# Substitutions in a minibinder against holo-[acyl-carrier-protein] synthase

The target is holo-[acyl-carrier-protein] synthase from Pseudomonadota, the enzyme that attaches the phosphopantetheine arm to acyl carrier protein. The site is mostly helical, with adjoining loops and a bit of strand, and it mixes many basic side chains with some hydrophobic and acidic ones.

Target sequence: MTILGIGTDIVEIARLAATLQRHPKRFPERILHPNELERFASQANPIAWLAKRFATKEALAKALGTGIGKEVRLQEIETTHDPRGKPLLQLHGVTLTTATAMGVTSCQLSVADERTHALAFVILVGI

Starting binder, 71 residues: MLILRYDPERGIVSVSARDEDGGDIIYEIEADLDELTEEEAYEILDLIYEYGDDDDEEIDAVEWYLLRKLR

Backbone model:
């Protein structure tokens, strides 16, 4: 078992809220997976929820080290949850192919938020 | 229609938006991508979201850079 990469990101919730207020439709559409976008509409605290997703996507991109573009896309990085509510990472499309080619077999995710900030930490694991 | 060009030798990004028929320039900005002010970053992001093509890789890369700068 080998650690192939690590990434972390911290997001100030108020600054993300400013971007969302400026672009309430396009901003979520540009960064969220379709399943996440569907869930975004029903969130009681949508700003904190979105901040955790944004931090997660950035943390994953840092862990891969390739940057965002043709090979790693924001909408292809989905946060899901197990039955106990533990956050899980699911990669899709070209982003999944990129991670697999790097030798990634598992992505570990930890997410936290305080009143003003959200944080995500990602570890990429392979054989 | 949005036209975004990056000059790597100068570090300058130029962004121009044209009306729906591709005619007159509606808005144009030229800025050093590494030294953007917050206001300039929001202005470019506005243009990307209003006029940008969803399939343009260069626009996507600049969008992500701006979002990271603004967070």
């Amino acid at each position: 078992m080998t650690i192939l990469g690590i990434g972390t990101d911290i997001v100030e919730i108020a600054r993300l809220a400013a971007t969302l207020q400026r672009h309430p439709k396009r901003f979520p559409e540009r960064i969220l997976h379709p399943n996440e976008l569907e869930r975004f509409a029903s969130q009681a605290n949508p700003i904190a929820w979105l901040a955790k997703r944004f931090a997660t996507k950035e943390a994953l991109a840092k862990a891969l080290g390739t940057g965002i573009g043709k090979e790693v896309r924001l909408q292809e990085i989905e946060t899901t949850h197990d039955p106990r509510g533990k956050p899980l990472l699911q990669l899709h499309g070209v982003t999944l192919t990129t991670a697999t080619a790097m030798g990634v077999t598992s992505c570990q995710l930890s997410v936290a938020d305080e009143r003003t900030h959200a944080l995500a930490f990602v570890i990429l694991v392979g054989i | 229609m949005l036209i975004l060009r990056y000059d790597p030798e100068r570090g300058i990004v130029s962004v121009s938006a044209r009306d729906e028929d591709g005619g007159d320039i509606i808005y144009e900005i030229e800025a050093d991508l590494d030294e953007l002010t917050e206001e300039e970053a929001y202005e470019i992001l506005d243009l990307i979201y209003e006029y940008g093509d969803d399939d343009d890789e260069e626009i996507d890369a600049v969008e992500w850079y701006l979002l990271r700068k603004l967070r």

All structures and outcomes here are computed from models of the interface, and none is measured. A script chooses the substitutions, and each mutant is built on the current lead and compared with it. Substituted positions always belong to the binder.

## Tyr49Glu, Glu63Asp, Leu70Gln and Arg71Asn

Tyr49, in helix 1, rests against target His23, Arg26, Phe27 and Arg30, and Glu63, in helix 2, pairs with that same Arg30. Leu70 and the terminal Arg71 make backbone hydrogen bonds with target Arg15, and Arg71 also reaches target Asp9 and Phe54.

In the prediction, this set appears to compromise binding. No reliable pose emerges, but losing the well-packed ring at 49 is a plausible contributor.

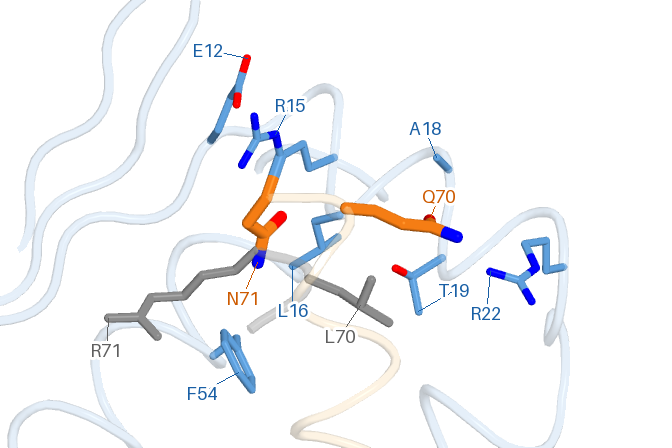
Arg71Asn and Leu70Gln near target Arg15, Leu16, Thr19 and Phe54, with old side chains gray, new ones orange and target residues blue. Throughout, dashed lines are the polar contacts of just the one model drawn; the text counts only contacts that most of the models share.

## Leu45Arg

Leu45, in helix 1, only grazes target Thr19 and His23. With Leu45Arg in place, predicted binding is about the same as for the current lead, which stays.

The arginine hydrogen-bonds to Thr19 but brings positive charge near target Arg22, and binder Glu38 loses its salt bridge to target Arg15. Gains and costs may cancel.

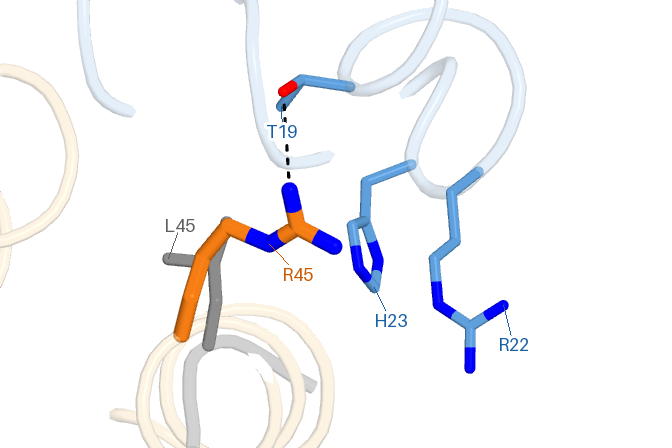
Leu45Arg with target Thr19, Arg22 and His23.

## Asp54Ser

Asp54, in the loop between the helices, forms salt bridges with target Arg26 and Arg30. Modelled binding by the Asp54Ser mutant resembles that of the current lead, so it is not kept.

Serine hardly reaches Arg30, but binder Asp60 picks up a salt bridge to target Arg73, which may compensate.

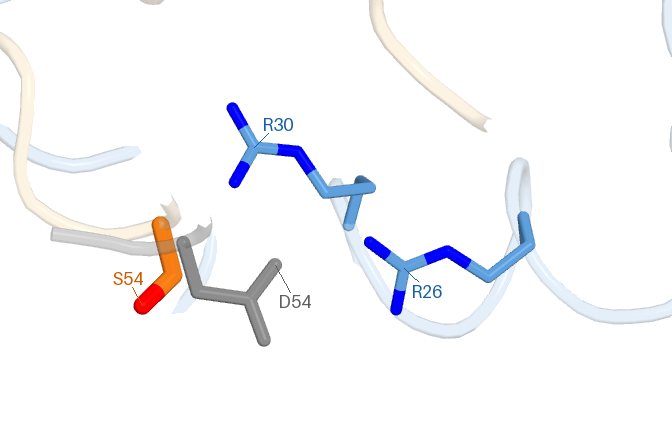
Asp54Ser with target Arg26 and Arg30.

## Asp21Asn and Arg68Lys

Asp21 is a loop residue with no lasting target contact, while Arg68, in helix 2, packs and pairs with target Glu58. The two substitutions are predicted to boost binding, and this mutant becomes the current lead.

Asn21 stays out of contact, and Lys68 lies against Glu58 without the salt bridge. Binder Trp64 now hydrogen-bonds to Glu58, and binder Lys69 gains a backbone hydrogen bond with target Arg15. Helix 2 may settle better, though neither substitution is tested alone.

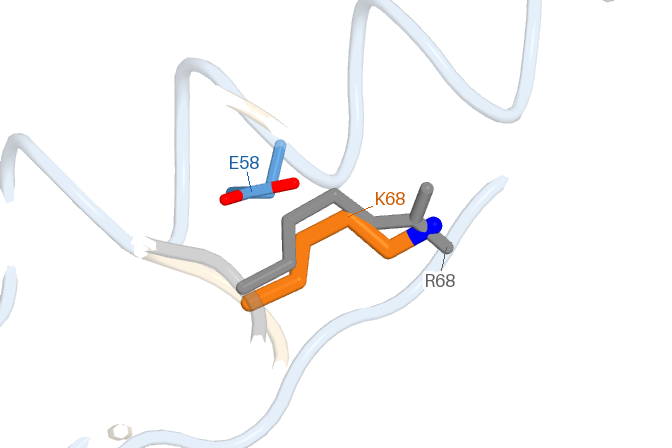
Arg68Lys with target Glu58.

## Ile48Tyr and Lys69Asp

Ile48, in helix 1, brushes target Arg26, and Lys69, in helix 2, has that backbone bond with target Arg15. With both substitutions in place, predicted binding is far weaker than for the current lead.

The complex is too uncertain to show why. Tyrosine might crowd the interface, or aspartate might destabilize the helix's C-terminal end, where negative charge is generally unfavorable.

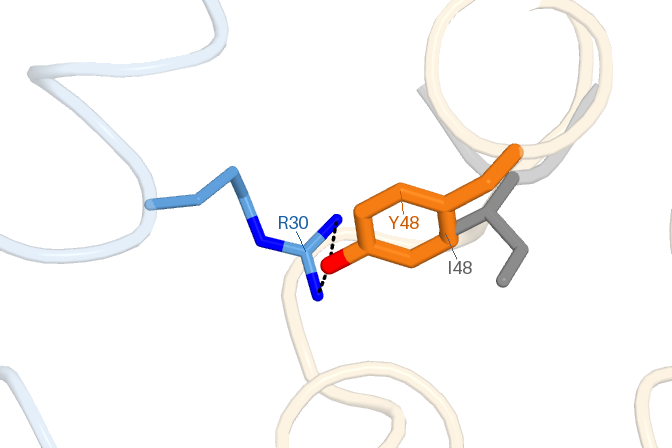
Ile48Tyr with target Arg30.

## Glu38Thr, Tyr49Phe, Glu63Phe and Trp64Phe

In helix 1, Glu38 pairs with target Arg15 and Tyr49 sits among target His23, Arg26, Phe27 and Arg30. In helix 2, Glu63 pairs with target Arg30 and Trp64 contacts target Glu58 and Ile68. Computed binding by this mutant resembles that of the current lead, which is retained.

Thr38 loses contact, while Phe49 keeps the tyrosine's partners, suggesting the hydroxyl is dispensable. Phe63 meets target Arg30, Ile31 and Leu74, and Phe64 meets target Phe54, Glu58, Ile68 and Leu74. Added nonpolar packing may offset the lost polar bonds.

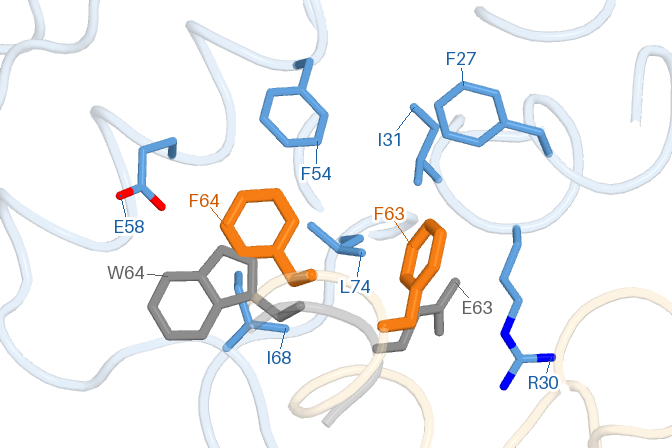
Trp64Phe and Glu63Phe with target Arg30, Ile31, Phe54, Glu58, Ile68 and Leu74.

## Arg18Tyr, Asp34Glu, Tyr42Gln and Trp64Tyr

Arg18, in strand 2, and Asp34, in a loop, have no regular target partners. Tyr42, in helix 1, leans on target Arg22, and Trp64 touches target Ile68 and hydrogen-bonds to target Glu58. The combination appears neutral in the model and is set aside.

Tyr18 and Glu34 remain unengaged, and Gln42 still meets Arg22. Tyr64 lacks the hydrogen bond but lies against target Glu58, Ile68 and Leu74, so another aromatic ring can apparently fill this space.

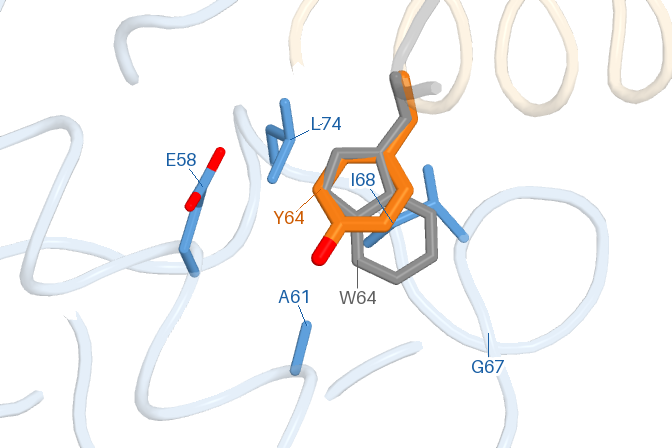
Trp64Tyr with target Glu58, Ile68 and Leu74.

## Leu45Met and Asp46His

Leu45 lightly touches target Thr19 and His23. Its helix 1 neighbor Asp46 forms a salt bridge with target Arg22 and a hydrogen bond with His23. With this pair of substitutions, binding is expected to be far weaker than for the current lead.

There is no dependable pose to inspect. Histidine cannot supply aspartate's negative charge, which makes position 46 the likelier cause, although methionine may contribute.

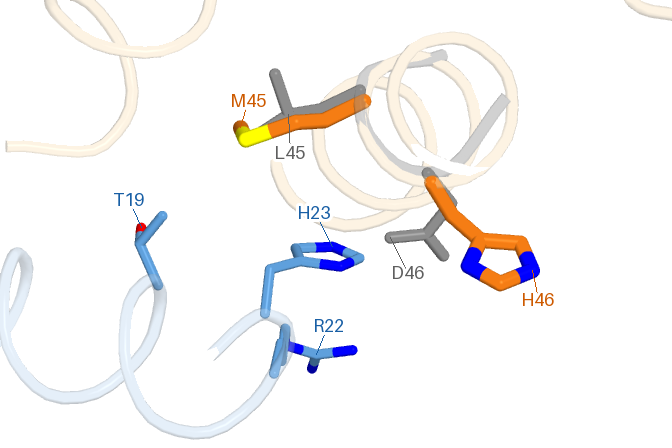
Asp46His and Leu45Met with target Thr19, Arg22 and His23.

## Glu38Thr, Leu45Tyr, Tyr49Phe and Trp64Phe

Glu38 pairs with target Arg15, Leu45 skims target Thr19 and His23, Tyr49 fills the patch around target Phe27, and Trp64 meets target Glu58 and Ile68. Predicted binding by this mutant trails far behind that of the current lead.

The binder cannot be placed with confidence. Three of these substitutions were tolerated alongside Glu63Phe, so either tyrosine fits poorly at 45 or those three depend on the packing that Phe63 supplied.

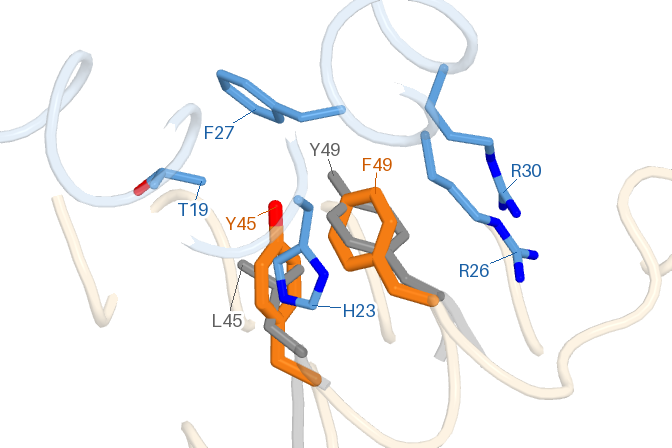
Tyr49Phe and Leu45Tyr with target Thr19, His23, Arg26, Phe27 and Arg30.

## Leu45Phe and Glu63His

Leu45 sits at the fringe of target Thr19 and His23, and Glu63 has its salt bridge to target Arg30. By the calculation, the pair appears to compromise binding.

The new contacts are unresolved. A rigid ring at 45 may fit less easily than flexible arginine did, but the histidine could also be responsible.

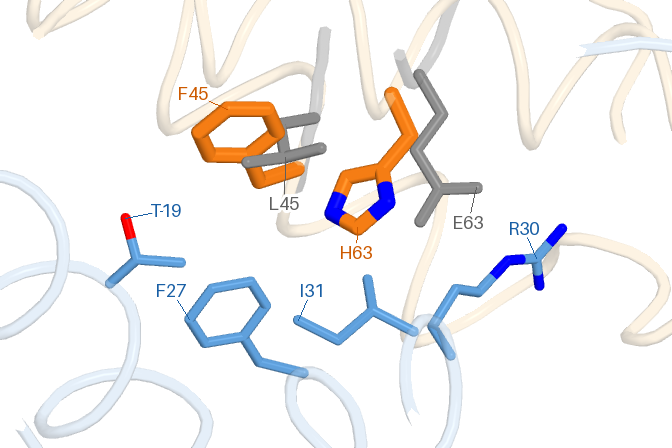
Glu63His and Leu45Phe with target Thr19, Phe27, Arg30 and Ile31.

## Tyr49Trp

Tyr49 nestles among target His23, Arg26, Phe27 and Arg30, with a backbone hydrogen bond to Arg26. With Tyr49Trp in place, modelled binding is weaker than for the current lead.

No trustworthy pose results, but the loss belongs to this one substitution. Since phenylalanine can preserve the contacts, the larger indole probably has an unsuitable size or shape.

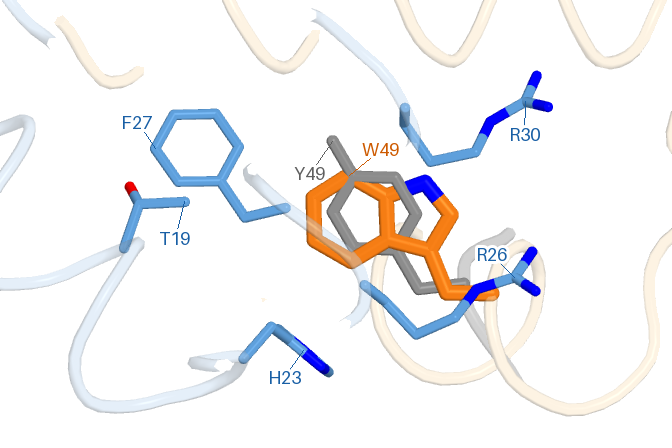
Tyr49Trp with target Thr19, His23, Arg26, Phe27 and Arg30.

## Tyr42Phe and Arg71Leu

Tyr42 rests on target Arg22. Arg71 pairs with target Asp9 and contacts target Ile10, Val11, Arg15 and Phe54, but sits near the positive target Lys62. Predicted binding by this mutant resembles that of the current lead, and neither substitution is kept.

Phe42 touches target Thr19 and Arg22, while Leu71 packs against target Leu16, Phe27 and Phe54. Binder Trp64 and Lys68 engage target Glu58 less. Hydrophobic contact and relief of repulsion may balance the losses.

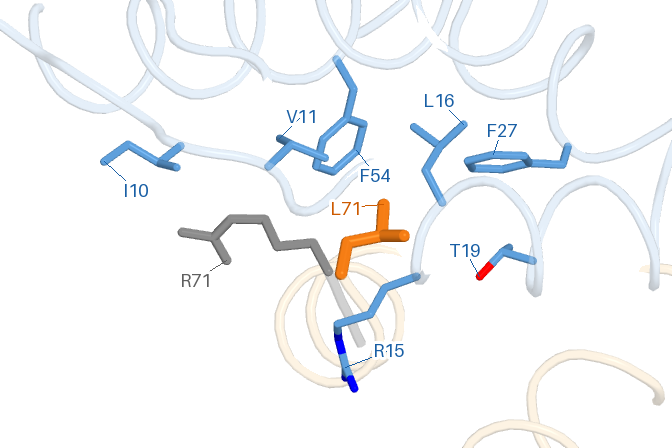
Arg71Leu with target Arg15, Leu16, Phe27 and Phe54.

## Glu57Pro

Glu57, at the beginning of helix 2, lies against target Lys70. Glu57Pro is predicted to boost binding and is carried into the current lead.

Proline meets both Gly69 and Lys70 in the target loop. Binder Asp60 and Lys68 gain salt bridges to target Arg73 and Glu58, respectively, though binder Lys69 loses its backbone bond. Proline often suits a helix's first turn, and its rigidity may help position helix 2.

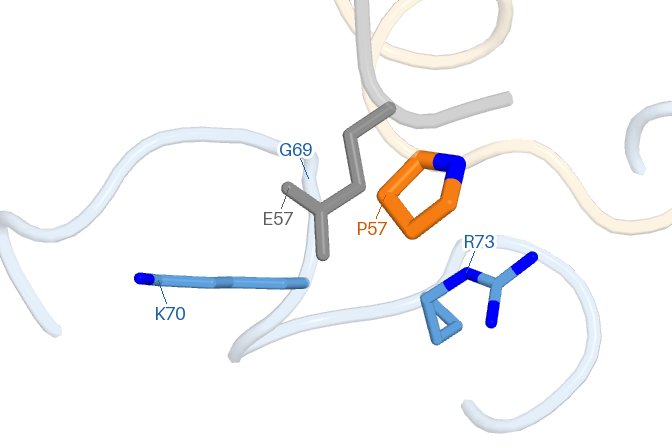
Glu57Pro with target Gly69, Lys70 and Arg73.

## Asp56Pro

Asp56, in the loop just before helix 2, makes only glancing contact with target Arg73. With Asp56Pro in place, computed binding is weaker than for the current lead.

Pro56 has no stable partner, and binder Asp54 loses its bonds to target Arg26 and Arg30. Binder Gly52 and Asp55 pick up contacts with those arginines, apparently without making up the difference. Proline here probably forces a less useful loop shape.

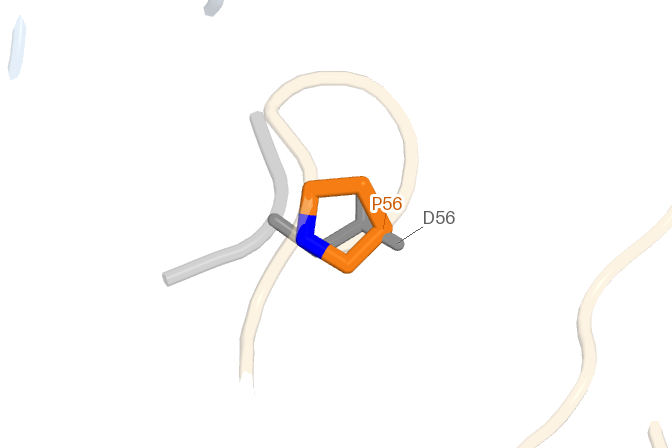
Asp56Pro, with no target residue near enough to draw.

## Gly52Gln, Trp64Lys, Lys69Trp and Arg71Asp

Loop residue Gly52 grazes target Arg26, and Lys69 grazes target Arg15. Trp64 sits among target Phe54, Lys57, Glu58, Ile68 and Leu74, while Arg71 pairs with target Asp9. Predicted binding by this mutant falls far short of the current lead's.

The model settles on no clear arrangement. Removing the ring at 64 and putting an acid near Asp9 are both plausible causes, but the effects cannot be separated.

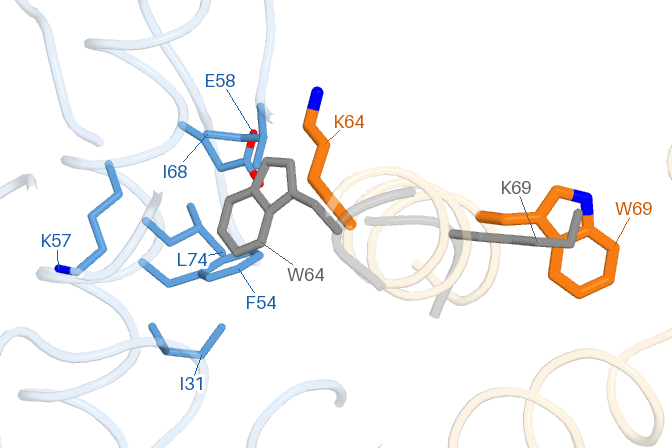
Trp64Lys and Lys69Trp with target Phe54, Lys57, Glu58, Ile68 and Leu74.

## Tyr42His and Glu63Leu

In the current lead, Tyr42 hydrogen-bonds to target Thr19 and leans on target Arg22, while Glu63 pairs with target Arg30. In the prediction, these substitutions appear to boost binding, and both are carried forward.

His42 stays against Arg22, which gains a salt bridge from binder Glu39. Leu63 packs against Arg30, and binder Pro57 now reaches target Arg73. Leucine may suit the nonpolar stem of Arg30, though the gain can only be assigned to the pair.

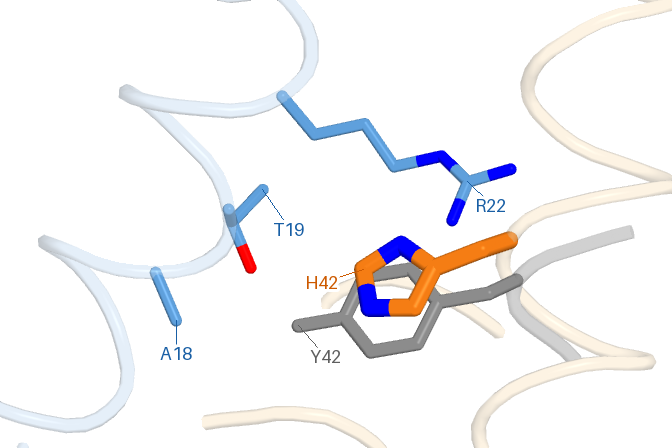
Tyr42His with target Ala18, Thr19 and Arg22.

## Ile59Val, Ala61Glu, Tyr65Leu and Arg71Ser

In helix 2, Ile59 brushes target Arg30, Ala61 brushes target Ile68, and Tyr65 has no persistent contact. Arg71 bonds with target Asp9 and Arg15, close to target Lys62. With these substitutions in place, predicted binding is stronger, and this mutant becomes the current lead.

Val59, Glu61 and Leu65 make little or no contact. Ser71 keeps the backbone bond with Arg15 and touches target Phe54. Binder Lys68 switches its salt bridge from target Glu58 to Asp9, and binder Lys69 regains its backbone bond with Arg15. The set may help by keeping Asp9 paired while removing the repulsion near Lys62.

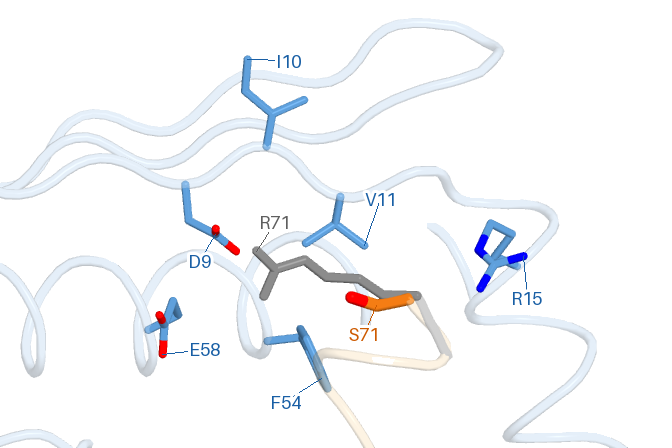
Arg71Ser with target Asp9, Arg15, Phe54 and Glu58.

## Asp53Gln and Asp54Gln

In the loop, Asp53 only skims target Arg30. Asp54 pairs with target Arg26 and Arg30 and makes a backbone hydrogen bond with target Arg73. Modelled binding by this mutant trails that of the current lead by a wide margin.

Both glutamines scarcely reach Arg30, and the Asp54 salt bridges are gone. Asp54Ser was neutral earlier, so context seems to matter. Removing neighboring acids together may cost more, and binder Asp60, already paired with Arg73, may have no further compensation to offer.

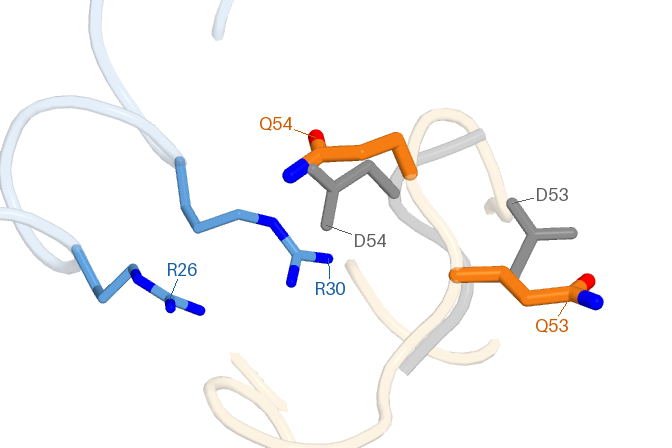
Asp54Gln and Asp53Gln with target Arg26 and Arg30.

## Arg5Lys and Pro8Glu

Arg5, in strand 1, and Pro8, in a loop, have no consistent contact with the target. The pair is predicted to be neutral and is not adopted.

Neither new residue engages the target, which probably explains the result.

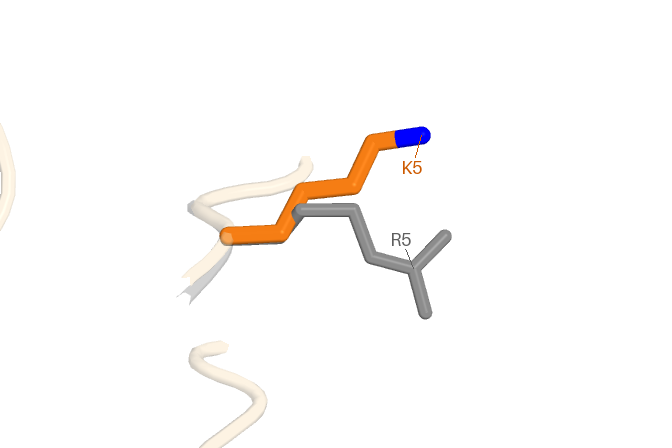
Arg5Lys, with no target residue within drawing range.

## The best design overall

The best design carries Asp21Asn, Tyr42His, Glu57Pro, Ile59Val, Ala61Glu, Glu63Leu, Tyr65Leu, Arg68Lys and Arg71Ser. It is predicted to bind far better than the starting binder, with a confidently modelled interface.

Final sequence: MLILRYDPERGIVSVSARDENGGDIIYEIEADLDELTEEEAHEILDLIYEYGDDDDPEVDEVLWLLLKKLS

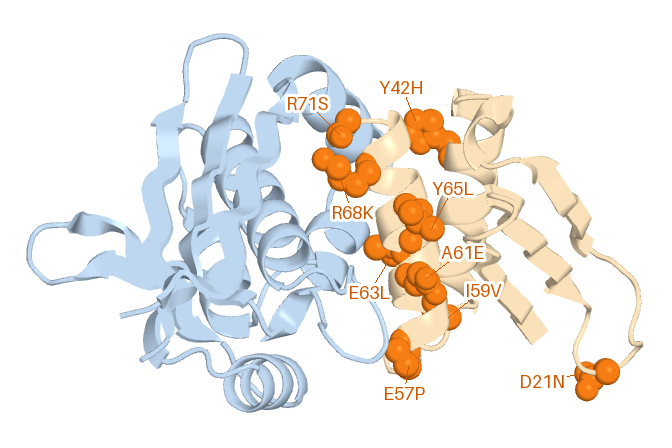
The whole final complex, with the target pale blue, the binder pale orange and side chains that differ from the start as orange spheres.

## What this target wants from a binder

The predictions favor a hydrophobic center built on binder positions 49, 64 and 67. Position 49 suits tyrosine, or phenylalanine in some combinations, against target His23, Arg26, Phe27 and Arg30. Position 64 suits an aromatic ring near target Glu58, Ile68 and Leu74, and binder Leu67 covers target Phe27 and Phe54. Position 63 can also be nonpolar.

Around that center, the favored design presents acids to the target's arginines: binder Glu38 to Arg15, Glu39 and Asp46 to Arg22, Asp54 to Arg26 and Arg30, and Asp60 to Arg30 and Arg73. Proline is favored at binder position 57. The binder's C-terminus holds target Arg15 through backbone hydrogen bonds, and a small neutral residue serves at 71 when binder Lys68 pairs with target Asp9.

The predictions most directly disfavor tryptophan at 49 and proline at 56, along with replacing both loop acids at 53 and 54 with glutamine. Evidence from combined substitutions is less certain, but it suggests avoiding rings at 45, histidine at 46, charged residues at 49 or 64, and aspartate at 69 or 71.